# Mutational analysis of an antibody Fv against a Spiribacter HPt domain

The target was an HPt domain-containing protein from Spiribacter, or possibly one domain of it. The binding site comprised a largely nonpolar helical surface and an adjoining acidic loop. All structures and binding outcomes were computed by a structure prediction model, and none was measured experimentally.

Target sequence: MNADDFDKEAGLACVEGDEALYEAVLTVFHQQITEEFAELPAALRDGRDAPVARQVHTLKGSAGSVGAKRLEAAASAIDRRLKADQWPLEEALIDELDAALRSAAESLRPMI

Starting Fv: VH: EVQLQQSGPVLVKPGASVKISCKASGYDPGFFVVHWVRQSNGKSLEWIGRILWVFGIISYKHNFKDKASLTVDKSSSTAYMELHSLTSEDSAVYYCARSKLFYWGQGTTLTVSS VL: QAVVTQESALTTSPGETVTLTCRSSTGDFKKDQRRNWVQEKPDHLFTGLIAGTKRKNPGVPARFSGSLIGDKAALTITGAQTEDEAIYFCALNRNPEWVFGGGTKLTVL

Here is the predicted structure of the unmutated complex.
Amino acid sequence: MNADDFDKEAGLACVEGDEALYEAVLTVFHQQITEEFAELPAALRDGRDAPVARQVHTLKGSAGSVGAKRLEAAASAIDRRLKADQWPLEEALIDELDAALRSAAESLRPMI
Amino acid sequence: EVQLQQSGPVLVKPGASVKISCKASGYDPGFFVVHWVRQSNGKSLEWIGRILWVFGIISYKHNFKDKASLTVDKSSSTAYMELHSLTSEDSAVYYCARSKLFYWGQGTTLTVSS
Amino acid sequence: QAVVTQESALTTSPGETVTLTCRSSTGDFKKDQRRNWVQEKPDHLFTGLIAGTKRKNPGVPARFSGSLIGDKAALTITGAQTEDEAIYFCALNRNPEWVFGGGTKLTVL
Repeated sequence: MNADDFDKEAGLACVEGDEALYEAVLTVFHQQITEEFAELPAALRDGRDAPVARQVHTLKGSAGSVGAKRLEAAASAIDRRLKADQWPLEEALIDELDAALRSAAESLRPMI
Repeated sequence: EVQLQQSGPVLVKPGASVKISCKASGYDPGFFVVHWVRQSNGKSLEWIGRILWVFGIISYKHNFKDKASLTVDKSSSTAYMELHSLTSEDSAVYYCARSKLFYWGQGTTLTVSS
Repeated sequence: QAVVTQESALTTSPGETVTLTCRSSTGDFKKDQRRNWVQEKPDHLFTGLIAGTKRKNPGVPARFSGSLIGDKAALTITGAQTEDEAIYFCALNRNPEWVFGGGTKLTVL
């Protein structure tokens, strides 16, 4: 697991230090980012949509809970724009989200 | 301030089921573990199980595996514990707790009486 | 199967320092994340005080501290006050479960 993408200590704190629970959470998280959230960057480029904004907020929370700090930061930057009703989003924000999703998925792959 | 508000006291007959609620006070859905604990007859506390709020991952103490069912409803910020096939031995005060047991609900008194 | 043992009762006076102890039959409170202290006040009012040795619940008075004395977890109240009269539970984390002691009734006279 790549330390640049994941803060394991922060992730473990969210599950009260339970290593087995953390591994189970990481497995679910990997599935979320490779399936549910995989198309999120493309959906954000398509424009304003309330369900998409909810997905960004959920991704921010899920990333935070597992210690996925780069992905959390990328989702948070977009979440702030969406809550301020600022459209269209800067392409650089969407590009960073896409890169952070791919990097997190690759970082988790050896552990799955 | 973090608060956990539980549903009110319940009086039921043996064999019934009951669902106890635990509502977290207003913030984003947490990435926290919700624990369920009971205290029988003013005795020591007994851990029942836990649910991880965001992912719905559950662990039970072995003897509660067929007794309790834990769920969450993120839209209402509410955790639930359903207790099945109640007997008088299940009469207790039931609590939800989080953040390594720092924050507790006010308790839900369950009385199972024939 | 862990058993957590505490003093059943202690008596102290306002201004005194009192230490409550907690022992596990499986032995090891040395790991900081394995122990908590919880206070029960009248009418089933439960509040967590300390996790490990240093993580204090916000709002817990400075007079409460946690430590390790040998293989026992310890809760120290430095300068006890009358409102500290309560039952104190020690909890051992055996992931995924918590195992509680029987509680110590602290009387402040």

Residues were numbered sequentially along each chain, not by an antibody scheme. In the starting model, CDR-H2 covered the helical surface around target L21, V25 and V28. CDR-H1 and CDR-H3 met target E16 in the loop, and heavy-chain R50 formed a salt bridge with target D18. Each variant was built on and compared with the best design so far, termed the reference.

## 1. Heavy-chain L52I and F55L

Both mutations lay in CDR-H2, where L52 packed against target V15, L21 and V25, and F55 against target V25, V28, Q32, S62 and V66. Predicted binding was reduced, and the starting design remained the reference. The variant could not be placed reliably. Losing the broad aromatic ring was a plausible cause, but its effect was not separated from the altered branching at position 52.

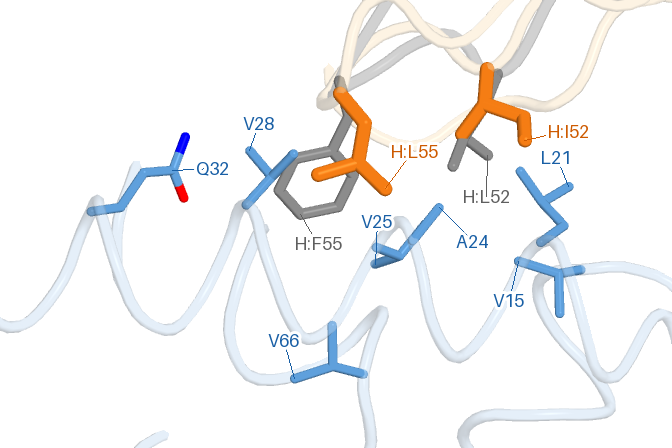
Heavy-chain L52I and F55L are overlaid on the reference pose, with old side chains in gray, new ones in orange and target residues, including V15, L21, V25, V28 and V66, in blue. Each close-up shows one of several predicted models, with close polar atoms joined by dashes; the text counts only contacts that most of the models share.

## 2. Heavy-chain V33P and light-chain Q33L

Heavy-chain V33 in CDR-H1 rested against target V15 and E16, while light-chain Q33 in CDR-L1 grazed target G17. The pair left predicted binding essentially unchanged and was not retained. No dependable pose emerged to explain this tolerance.

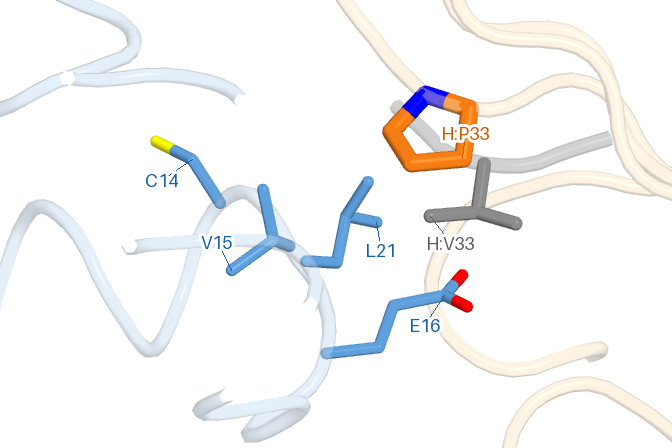
Heavy-chain V33P is shown with target C14, V15, E16 and L21.

## 3. Heavy-chain H35N and I57D

H35 in CDR-H1 packed against and hydrogen-bonded to target E16, and I57 in CDR-H2 covered target L21, A24 and V25. The variant was inferior by the score and was discarded. Its pose was uncertain. A carboxylate would probably suit that nonpolar patch poorly, and asparagine might fall short of target E16, so either mutation could have been responsible.

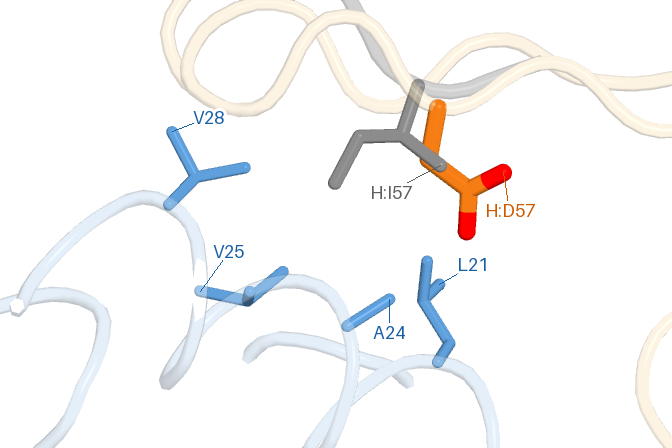
Heavy-chain I57D is overlaid on the reference pose beside target L21, A24, V25 and V28.

## 4. Heavy-chain V33K

Lysine replaced the valine that contacted target V15 and E16. Predicted binding was reduced, so valine stayed. The model gave no trustworthy placement, but the cost of burying a charge beside target V15 may have outweighed any attraction to E16.

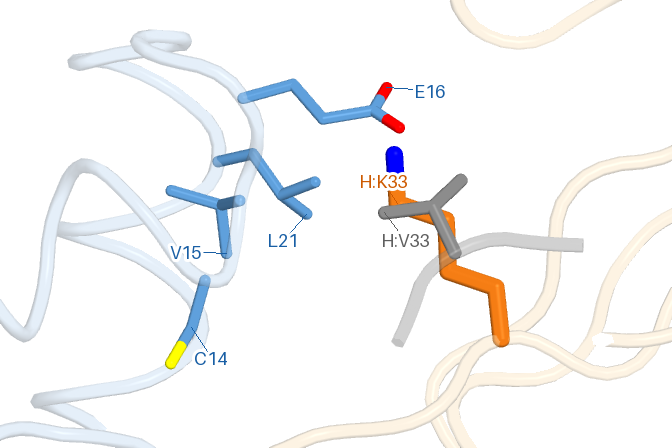
Heavy-chain V33K appears beside target C14, V15, E16 and L21.

## 5. Heavy-chain H35F

Phenylalanine replaced the histidine that hydrogen-bonded to target E16. By the score this variant was inferior, and the reference stood. Although the pose was unresolved, a phenyl ring cannot donate that hydrogen bond and probably left the carboxylate short of a partner.

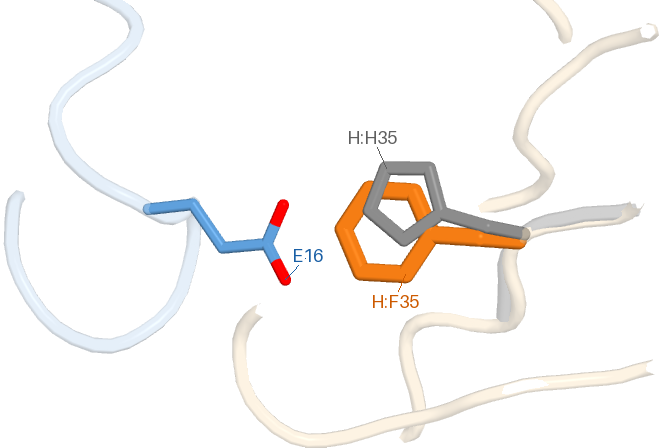
Heavy-chain H35F is overlaid on the reference pose next to target E16.

## 6. Heavy-chain I57V and light-chain Q33R

Heavy-chain I57 lay against target L21, A24 and V25, and light-chain Q33 made marginal contact with target G17. Together the mutations reduced predicted binding, and neither was kept. The new contacts could not be assigned with confidence. Valine may have covered the patch less fully, although the added arginine could also have contributed.

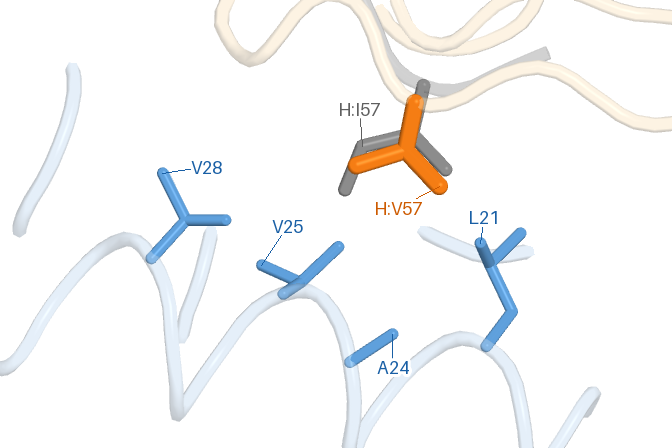
Heavy-chain I57V is shown with target L21, A24, V25 and V28.

## 7. Heavy-chain F32L

F32 in CDR-H1 only brushed target C14. With leucine there, predicted binding was about the same, and phenylalanine was retained. Leucine made no persistent target contact, suggesting that the ring's light touch had contributed little.

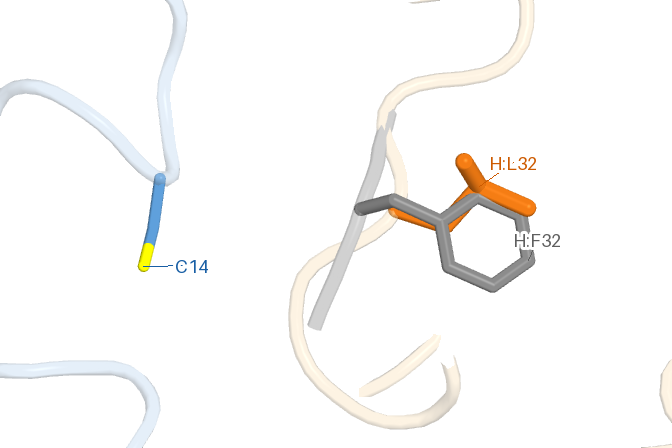
Heavy-chain F32L is drawn near target C14.

## 8. Heavy-chain V33L

Leucine replaced the CDR-H1 valine beside target V15 and E16. Predicted binding was improved, and this variant became the reference. Leucine kept both contacts and also reached target L21. Given the result with lysine, the extra length appeared useful when it was nonpolar, extending the hydrophobic packing without introducing a charge.

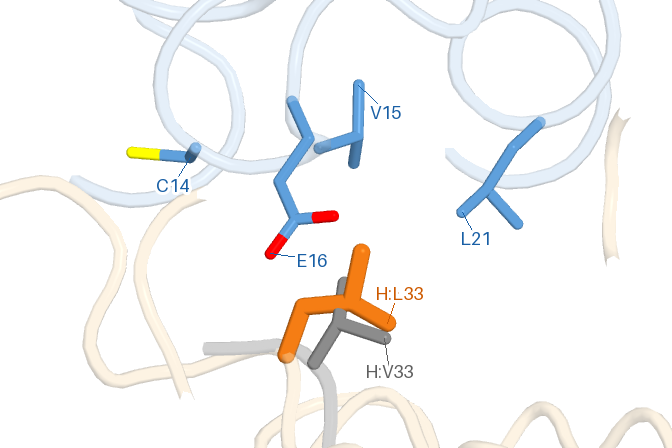
Heavy-chain V33L is shown with target C14, V15, E16 and L21.

## 9. Light-chain N93L

N93 in CDR-L3 had no consistent contact with the target. Its mutation to leucine made no appreciable difference to predicted binding and was not carried forward. Leucine did not engage the target either, probably because the position lay outside the interface.

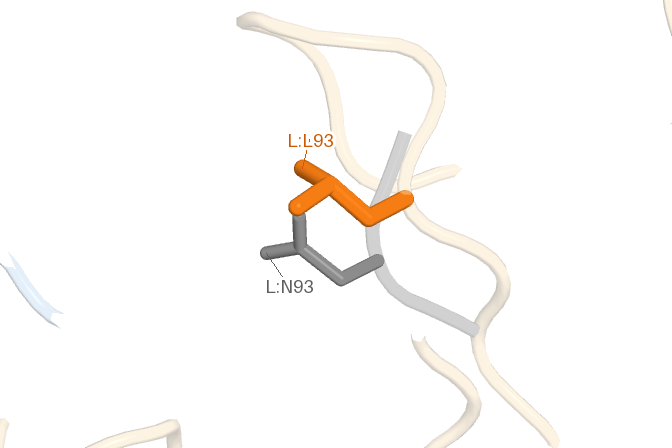
Light-chain N93L is shown with no target residue close enough to draw.

## 10. Heavy-chain V54I and K100Y

V54 in CDR-H2 rested on target S62. K100 in CDR-H3 packed against target E16 and formed a backbone hydrogen bond with it. The variant was superior by the score, and both mutations joined V33L in the reference.

Heavy-chain I54 lightly touched target G61, S62 and S65, while Y100 preserved both of lysine's interactions. Elsewhere, heavy-chain F55 gained contact with target S65, and light-chain R34 gained packing and a salt bridge with target D18. Packing was lost between heavy-chain H35 and target E16, and between light-chain N95 and target D18. The benefit may have come from this wider adjustment and could not be assigned to either mutation alone.

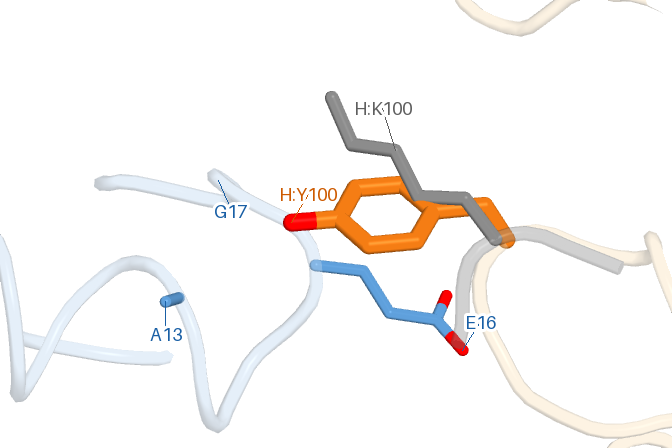
Heavy-chain K100Y appears with target A13, E16 and G17.

## 11. Heavy-chain Y100G

This mutation removed the side chain that lay against target E16. Predicted binding was reduced, and tyrosine was kept. Glycine maintained the backbone hydrogen bond but not the packing. Heavy-chain S99 also lost its backbone hydrogen bond to target E16, although heavy-chain H35 regained packing there. A substantial side chain probably both covered the glutamate and restrained CDR-H3.

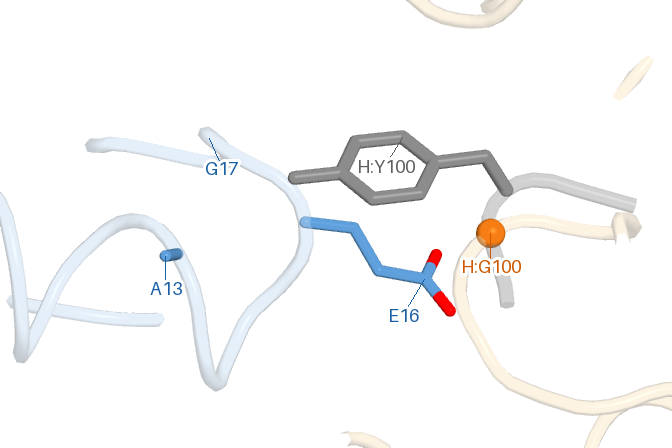
Heavy-chain Y100G is drawn beside target A13, E16 and G17.

## 12. Heavy-chain I54N and F55W

In CDR-H2, I54 skimmed target G61, S62 and S65, and F55 packed against target V25, V28, F29, Q32, S62, S65 and V66. The variant was comparable by the score and was not adopted. Asparagine grazed only target S65, while tryptophan exchanged packing on that serine for a hydrogen bond and kept the other contacts. The surface apparently accepted a larger ring, though opposing effects of the two mutations could not be excluded.

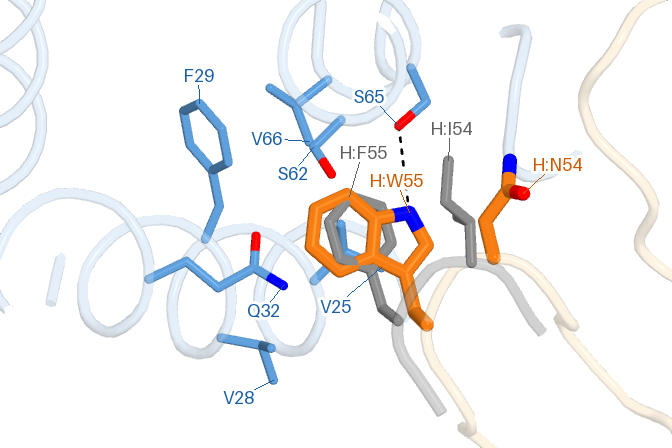
Heavy-chain I54N and F55W are shown with target V25, V28, F29, Q32, S62, S65 and V66.

## 13. Heavy-chain Y100F

This mutation removed the hydroxyl from the tyrosine lying against target E16. Predicted binding was effectively unchanged, and the reference stood. Phenylalanine preserved both the packing and the backbone hydrogen bond, suggesting that the hydroxyl was dispensable.

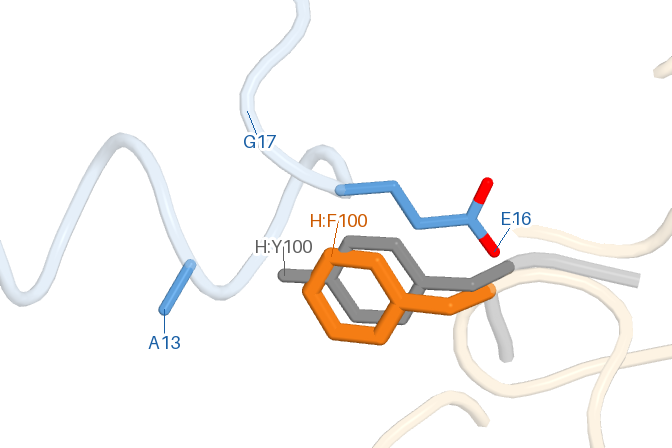
Heavy-chain Y100F appears beside target A13, E16 and G17.

## 14. Heavy-chain I54L and F55W

Leucine replaced the isoleucine bordering target G61, S62 and S65, and tryptophan replaced the phenylalanine spanning the helical surface. No clear change in predicted binding followed, and neither mutation was retained. Leucine just reached target S65. Tryptophan again hydrogen-bonded to that serine and covered target V25, V28, F29, S62 and V66, but not Q32. The preserved aromatic coverage probably mattered more than the added hydrogen bond.

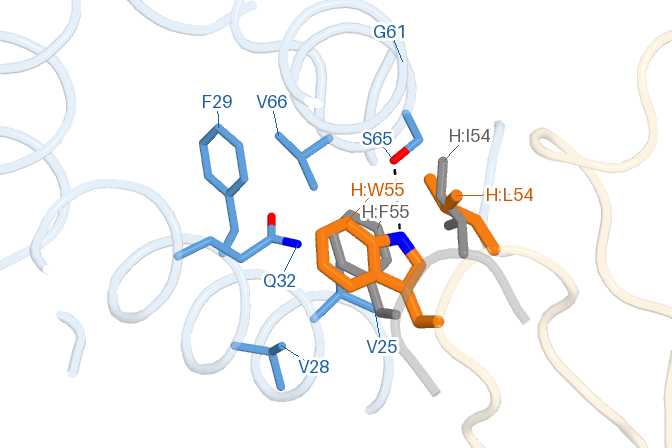
Heavy-chain I54L and F55W are drawn with target V25, V28, F29, Q32, G61, S65 and V66.

## 15. Heavy-chain F32Y

A hydroxyl was added to F32 in CDR-H1, which in the current reference lightly touched target S65. The mutation improved predicted binding and was carried forward. Tyrosine itself had no stable target contact. However, heavy-chain F31 gained packing on target G61 and a backbone hydrogen bond to target S65, and heavy-chain I54 gained a backbone hydrogen bond to target Q32. Heavy-chain L52 lost its packing on target L21. The effect appeared indirect, perhaps through repositioning of the neighboring loops.

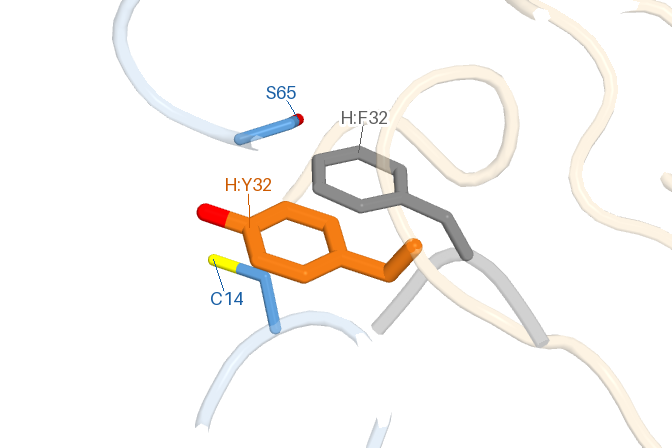
Heavy-chain F32Y is shown with target C14 and S65.

## Final design and target preferences

The best design carried heavy-chain F32Y, V33L, V54I and K100Y with the original light chain. It was far superior to the start by the score, and its interface was predicted with confidence.

Final Fv: VH: EVQLQQSGPVLVKPGASVKISCKASGYDPGFYLVHWVRQSNGKSLEWIGRILWIFGIISYKHNFKDKASLTVDKSSSTAYMELHSLTSEDSAVYYCARSYLFYWGQGTTLTVSS VL: QAVVTQESALTTSPGETVTLTCRSSTGDFKKDQRRNWVQEKPDHLFTGLIAGTKRKNPGVPARFSGSLIGDKAALTITGAQTEDEAIYFCALNRNPEWVFGGGTKLTVL

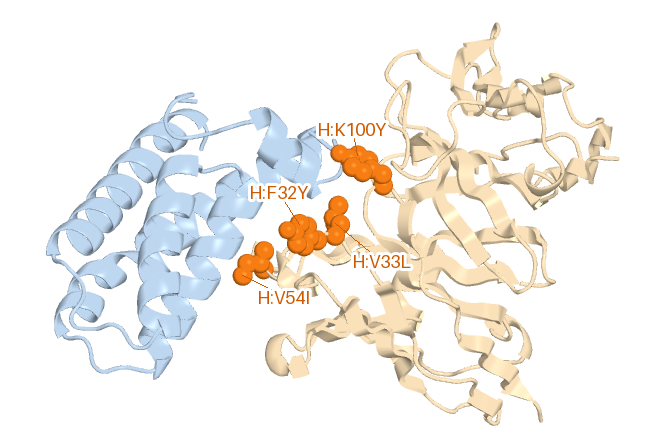
The whole final complex is shown with the target in pale blue, the binder in pale orange and side chains differing from the start as orange spheres.

On the helical surface, the predictions favored hydrophobic coverage by the heavy chain. Leucine at 33 bridged target V15 and L21, an aromatic ring at 55 spanned target V25, V28, F29 and V66, and isoleucine at 57 covered target L21, A24 and V25. The evidence for positions 55 and 57 came only from paired mutations. Heavy-chain position 54 appeared permissive, and tyrosine was preferred at 32, apparently in a supporting role.

At the acidic loop, the favored models held target E16 through heavy-chain H35 and backbone hydrogen bonds involving heavy-chain positions 99 and 100, with tyrosine or phenylalanine serving about equally at 100. Target D18 paired with heavy-chain R50 and light-chain R34, neither of which was varied. In the heavy chain, the predictions argued against lysine at 33, phenylalanine at 35 and glycine at 100 and, less directly, against losing the ring at 55 or placing a smaller or charged residue at 57.